Edits to an antibody Fv against ThiS

The target is the bacterial sulfur carrier protein ThiS.

Target sequence: MEIDVNGERQTMVYPLTVAELLCELAIDPKTVIVERNMKILKREDHGAQSLAEGDVLEIIQMVSGG

Starting Fv, numbered sequentially along each chain: VH: QVQLVQSGAEVKKPGASVKVSCKASGYNFTTSMMHWVRQAPGQRLEWMGWIVIYDGTTKYSQKFQGRVTITRDTSASTAYMELSSLRSEDTAVYYCAGRVRRLGTGFGLSYWGQGTLVTVSS VL: DIQMTQSPSTLSASVGDRVTITCRASQSISKYLAWYQQKPGKAPKLLIYDASSLQSGVPSRFSGSGSGTEFTLTISSLQPDDFATYYCQQSQYLPFTFGQGTKVEIK

All structures here are computed, and the effects on binding are predictions that no experiment has tested.

Trial 1 changes Y to R at position 32 of VL, in CDR-L1. Predicted affinity falls sharply. VL Y32 packs against V13 in a target loop, whereas the arginine variant cannot be placed reliably on the target. A flexible, charged side chain is probably a poor substitute for a flat ring against valine. The starting design remains the running best.

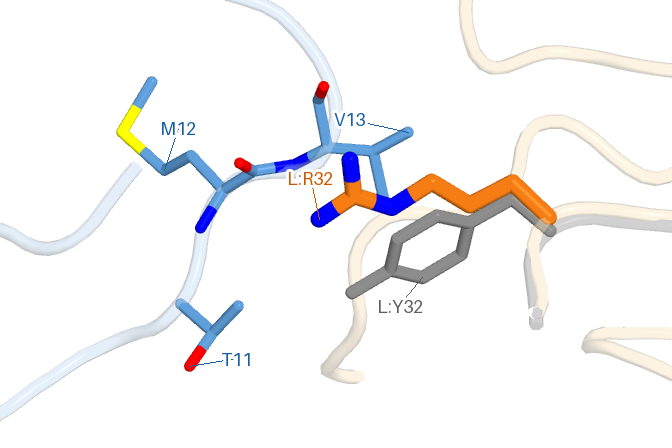
VL Y to R at position 32, overlaid on the earlier design's pose, with the old side chain in gray, the new one in orange and target T11, M12 and V13 in blue. Throughout, dashed lines are the polar contacts of just the one model drawn; some don't hold up in repeat predictions, and the text doesn't count them.

Trial 2 swaps R for K at position 102 of VH, in CDR-H3, and predicted affinity is essentially unchanged. Both residues only graze target E24. The positive charge is preserved and the contact is marginal, which may explain the indifference. The edit is not kept.

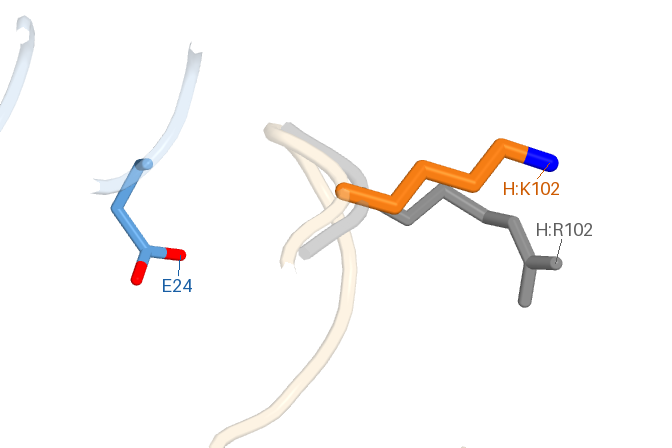
VH R to K at position 102, beside target E24.

In trial 3, D to E at position 55 of VH, in CDR-H2, is expected to reduce affinity. The aspartate lightly touches target A19 and G47, and with glutamate the binding pose becomes uncertain. Such faint contacts do not explain the loss. VH D55 stays.

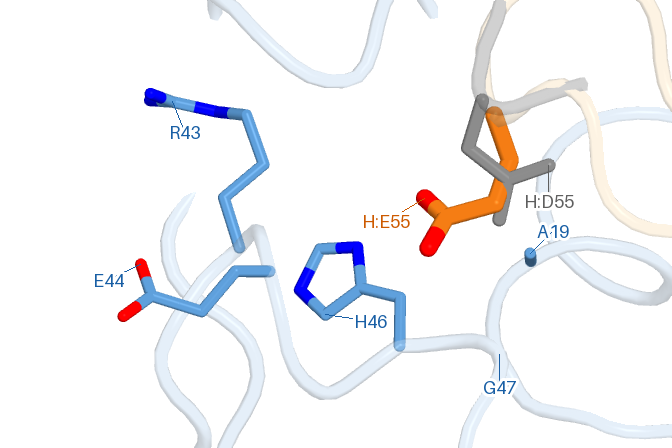
VH D to E at position 55, with target A19, R43, E44, H46 and G47.

Trial 4 puts L in place of Y at position 32 of VL. Predicted affinity falls. The tyrosine's packing on target V13 gives way to a complex with no dependable arrangement. Leucine is nonpolar, so hydrophobicity alone seems insufficient, and the ring's shape or reach may matter. The tyrosine is retained.

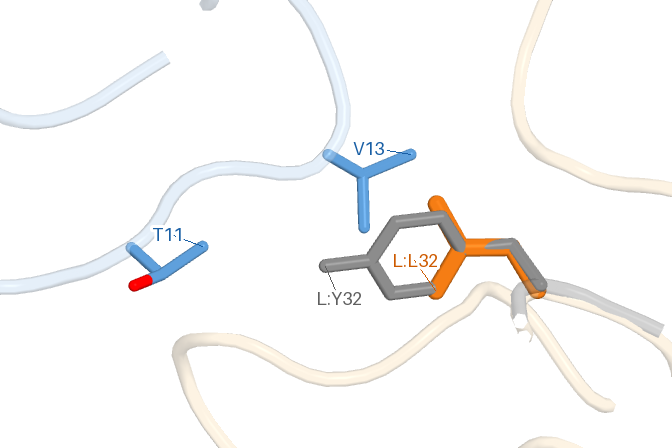
VL Y to L at position 32, near target T11 and V13.

Trial 5 changes S to P at position 91 of VL, in CDR-L3, and is expected to reduce affinity. The serine only brushes target V13, and the proline variant has no well-defined pose. Proline removes a backbone NH and restricts the chain, which could disturb neighboring VL Q92 and its hydrogen bond to the backbone of target V13. The edit is dropped.

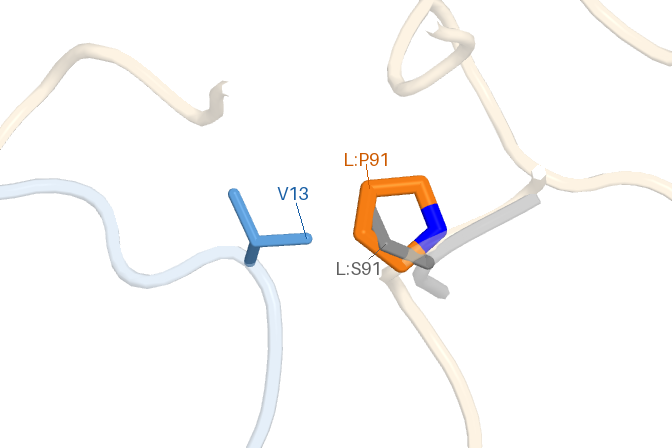
VL S to P at position 91, near target V13.

With trial 6, R to W at position 101 of VH, predicted affinity falls. This CDR-H3 arginine lies against target E24 and A26, where a helix runs into a loop. The tryptophan variant is not placed with any certainty, perhaps because its broad, rigid rings fit this spot poorly. The running best is unchanged.

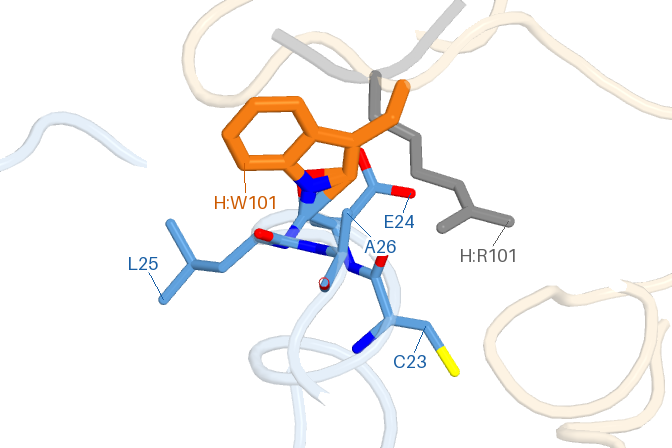
VH R to W at position 101, with target C23, E24, L25 and A26.

Trial 7 replaces S with K at position 91 of VL, which is expected to reduce affinity. The serine's faint contact with target V13 is exchanged for an unresolved pose. A long, charged side chain may be hard to accommodate where a small one sits, though the contacts cannot confirm that. The lysine is discarded.

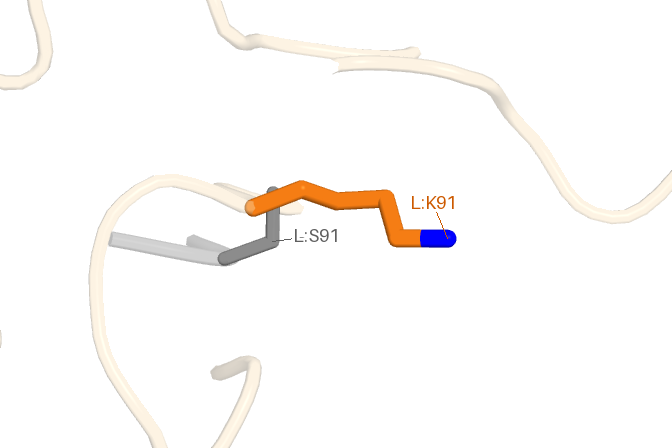
VL S to K at position 91, with no target residue near enough to be drawn.

Trial 8 makes the edit R to F at position 99 of VH, in CDR-H3. Predicted affinity falls. The arginine forms a salt bridge with E24 on the target helix, and the phenylalanine variant yields no trustworthy complex. A neutral ring cannot pair with a carboxylate, so the lost charge is a likely cause. The edit is not carried forward.

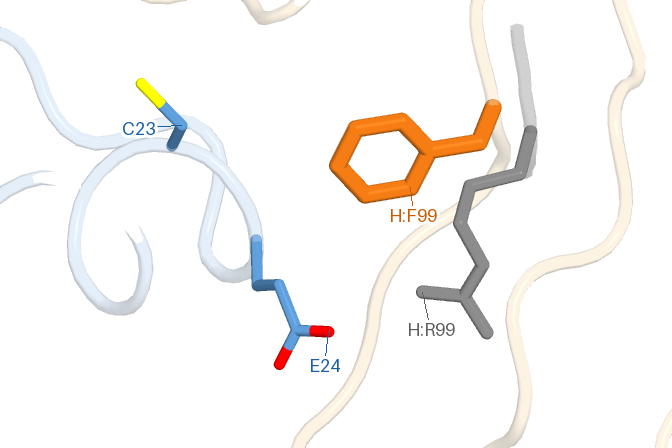
VH R to F at position 99, beside target C23 and E24.

Trial 9, L to V at position 94 of VL, is expected to reduce affinity. This CDR-L3 leucine rests on Y14 in a target loop, while valine leaves the pose in doubt. Valine is shorter and branches closer to the backbone, so it may not reach the ring as well. VL L94 stays.

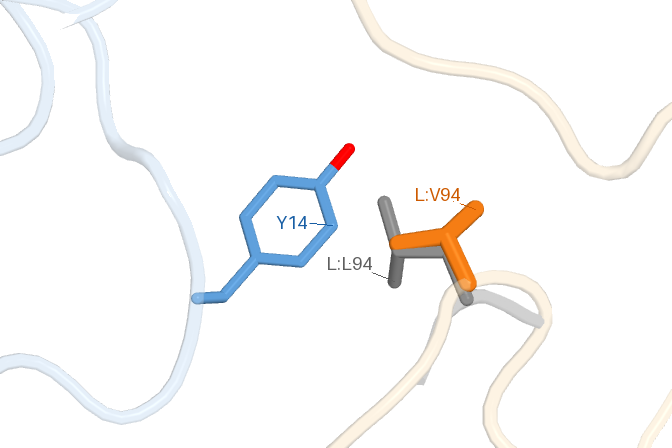
VL L to V at position 94, next to target Y14.

In trial 10, the edit is T to A at position 31 of VH, in CDR-H1, and predicted affinity falls. The threonine packs against target I27 and D28, but no firm pose emerges with alanine. Removing the methyl and hydroxyl groups probably leaves too little surface to meet this loop. The threonine is kept.

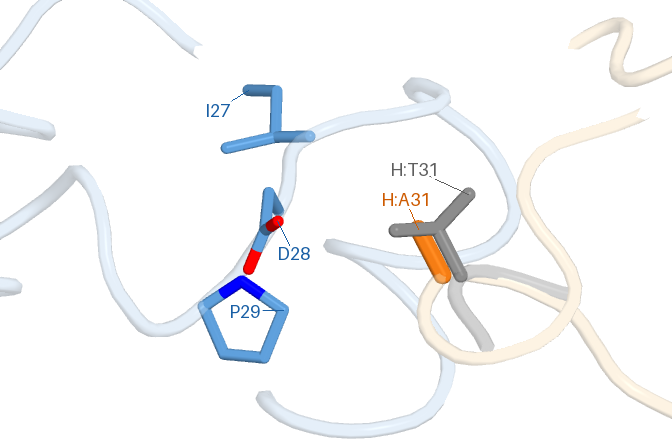
VH T to A at position 31, with target I27, D28 and P29.

Trial 11 changes Y to E at position 32 of VL. It is expected to reduce affinity. Where tyrosine packs on target V13, glutamate gives no settled arrangement. Positive, aliphatic and negative replacements have all fared worse, which suggests that the aromatic side chain itself is useful. The starting design is still the running best.

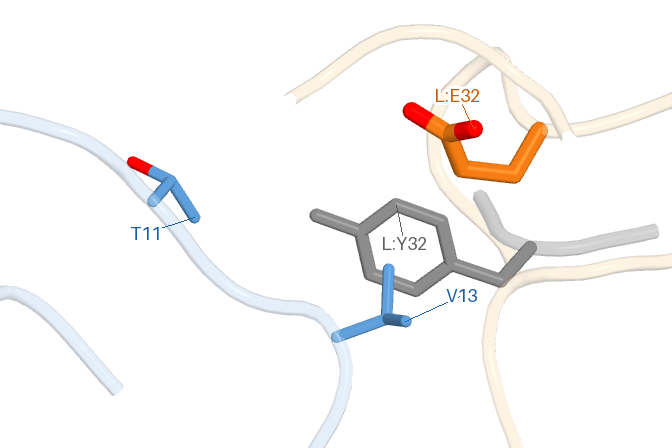
VL Y to E at position 32, near target T11 and V13.

Trial 12 replaces R with P at position 101 of VH. Predicted affinity rises. Proline keeps the arginine's packing on target E24 and A26, and nearby VH L103 now also packs on E24. Together with the tryptophan result, this suggests that a compact residue suits the site and that positive charge is unnecessary. Proline may also steady CDR-H3 in a useful shape. This variant becomes the running best.

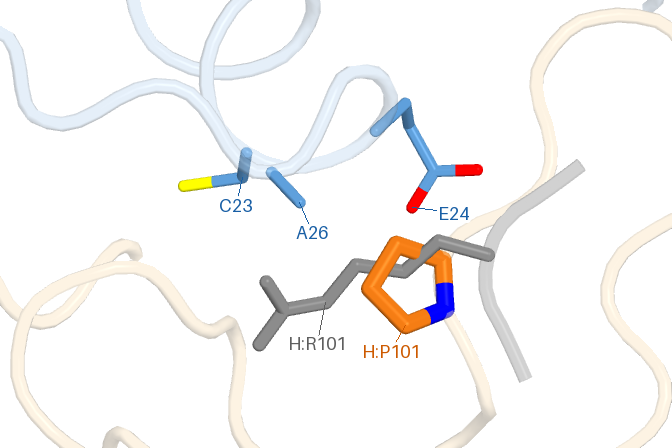
VH R to P at position 101, with target C23, E24 and A26.

Trial 13, R to K at position 99 of VH, is expected to enhance affinity. Lysine preserves the salt bridge with target E24 and adds packing against that residue. Unlike phenylalanine it retains the charge, and its slimmer tip may let it lie closer to the glutamate than arginine does. VH K99 joins P101 in the running best.

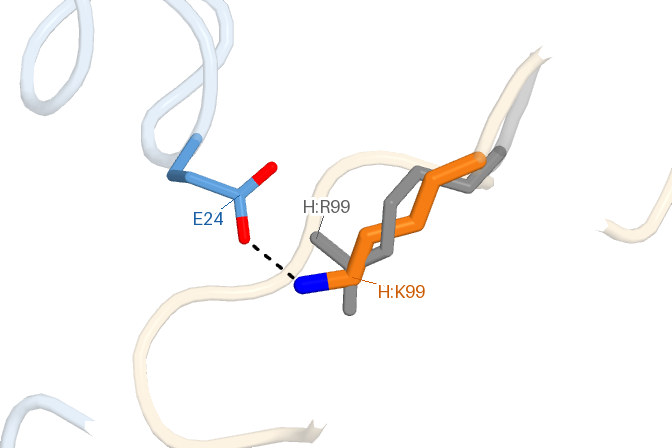
VH R to K at position 99, beside target E24.

Trial 14 changes Y to F at position 54 of VH, in CDR-H2, and predicted affinity rises. The tyrosine packs on target A19, C23 and P29. Phenylalanine keeps P29 but trades the other two for target K30 and R43. Without the hydroxyl, the ring may be free to settle against the nonpolar stretches of these long side chains. The tyrosine's hydrogen bond to target H46, seen in the starting design, appears dispensable. The edit is carried forward.

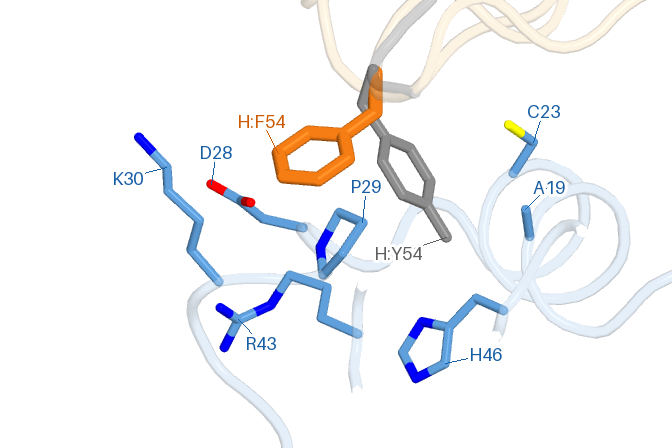
VH Y to F at position 54, with target A19, C23, D28, P29, K30, R43 and H46.

Trial 15 swaps S for T at position 91 of VL, which is expected to enhance affinity. Like serine, threonine scarcely reaches target V13, and the changes appear elsewhere. VH W50 gains packing on target L16, while VL Q92 now packs on V13 and loses its hydrogen bond to that residue's backbone. The benefit is probably indirect: threonine stays small and neutral and keeps a backbone NH, a combination neither lysine nor proline offers, and its methyl may adjust the loop. The running best takes on this edit.

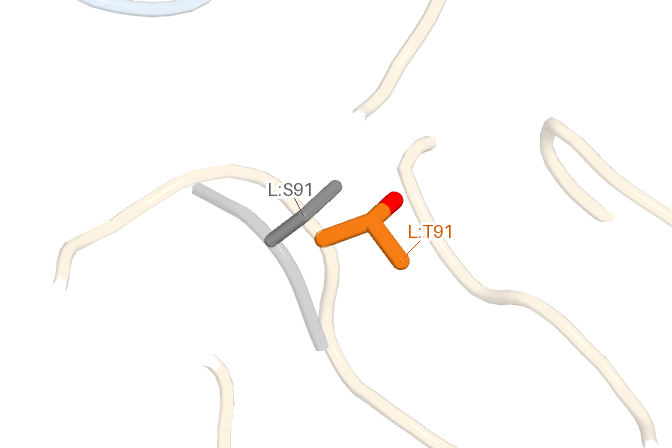
VL S to T at position 91, with no target residue within drawing range.

Trial 16 changes G to N at position 104 of VH, in CDR-H3. Predicted affinity holds about level. Glycine makes a backbone-to-backbone hydrogen bond with T11 in a target strand, whereas asparagine only skims target T11 and V13. VH L103 also loses its backbone hydrogen bond with target E24. The contacts do not explain why these losses cost so little. The glycine is retained.

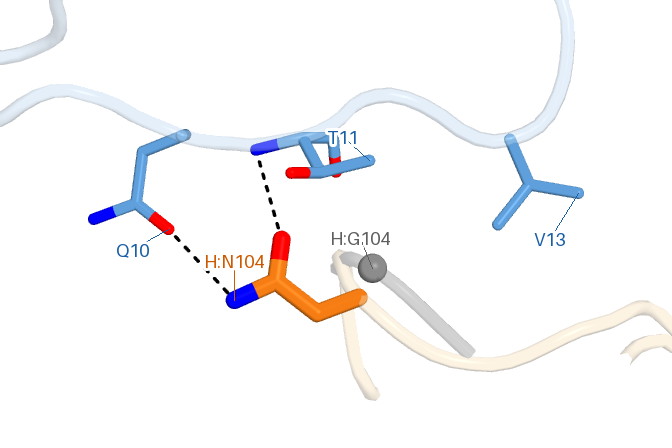
VH G to N at position 104, with target Q10, T11 and V13.

The best design overall comes from trial 15 and carries F54, K99 and P101 in VH and T91 in VL. Its modeled interface is confident, and its predicted affinity is far higher than that of the starting design.

Final Fv: VH: QVQLVQSGAEVKKPGASVKVSCKASGYNFTTSMMHWVRQAPGQRLEWMGWIVIFDGTTKYSQKFQGRVTITRDTSASTAYMELSSLRSEDTAVYYCAGKVPRLGTGFGLSYWGQGTLVTVSS VL: DIQMTQSPSTLSASVGDRVTITCRASQSISKYLAWYQQKPGKAPKLLIYDASSLQSGVPSRFSGSGSGTEFTLTISSLQPDDFATYYCQQTQYLPFTFGQGTKVEIK

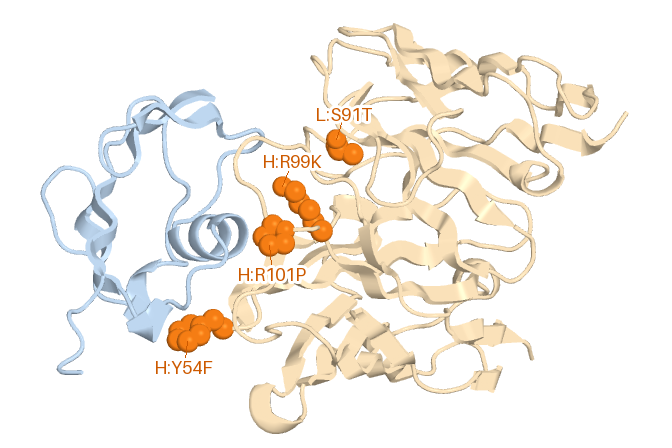
The final complex, with the target in pale blue, the Fv in pale orange and the side chains that differ from the start as orange spheres.

The predictions favor a binder that grips the target's acidic helix with positive charge and close packing. Target E24 pairs with VH position 99, preferably a lysine, and is surrounded by VH P101, L103 and F107. Target E20 takes a salt bridge from VH K59 and a hydrogen bond from VH W50, with packing from VH M33 and V52, while VH L103 also covers target Q10, L21 and L25. Of these positions, only 99 and 101 were varied, so the others' roles rest on modeled contacts alone.

Around the helix, the predictions favor phenylalanine at VH 54 against target P29, K30 and R43, threonine at VH 31 against target I27 and D28, tyrosine at VL 32 against target V13, and leucine at VL 94 against target Y14. Threonine does best at VL 91, while VH 102 tolerates lysine and VH 104 asparagine without gain. The predictions disfavor bulky aromatics at VH 99 or 101, charged or aliphatic replacements for VL Y32, proline or lysine at VL 91, lengthening VH D55, and shortening VH T31 or VL L94.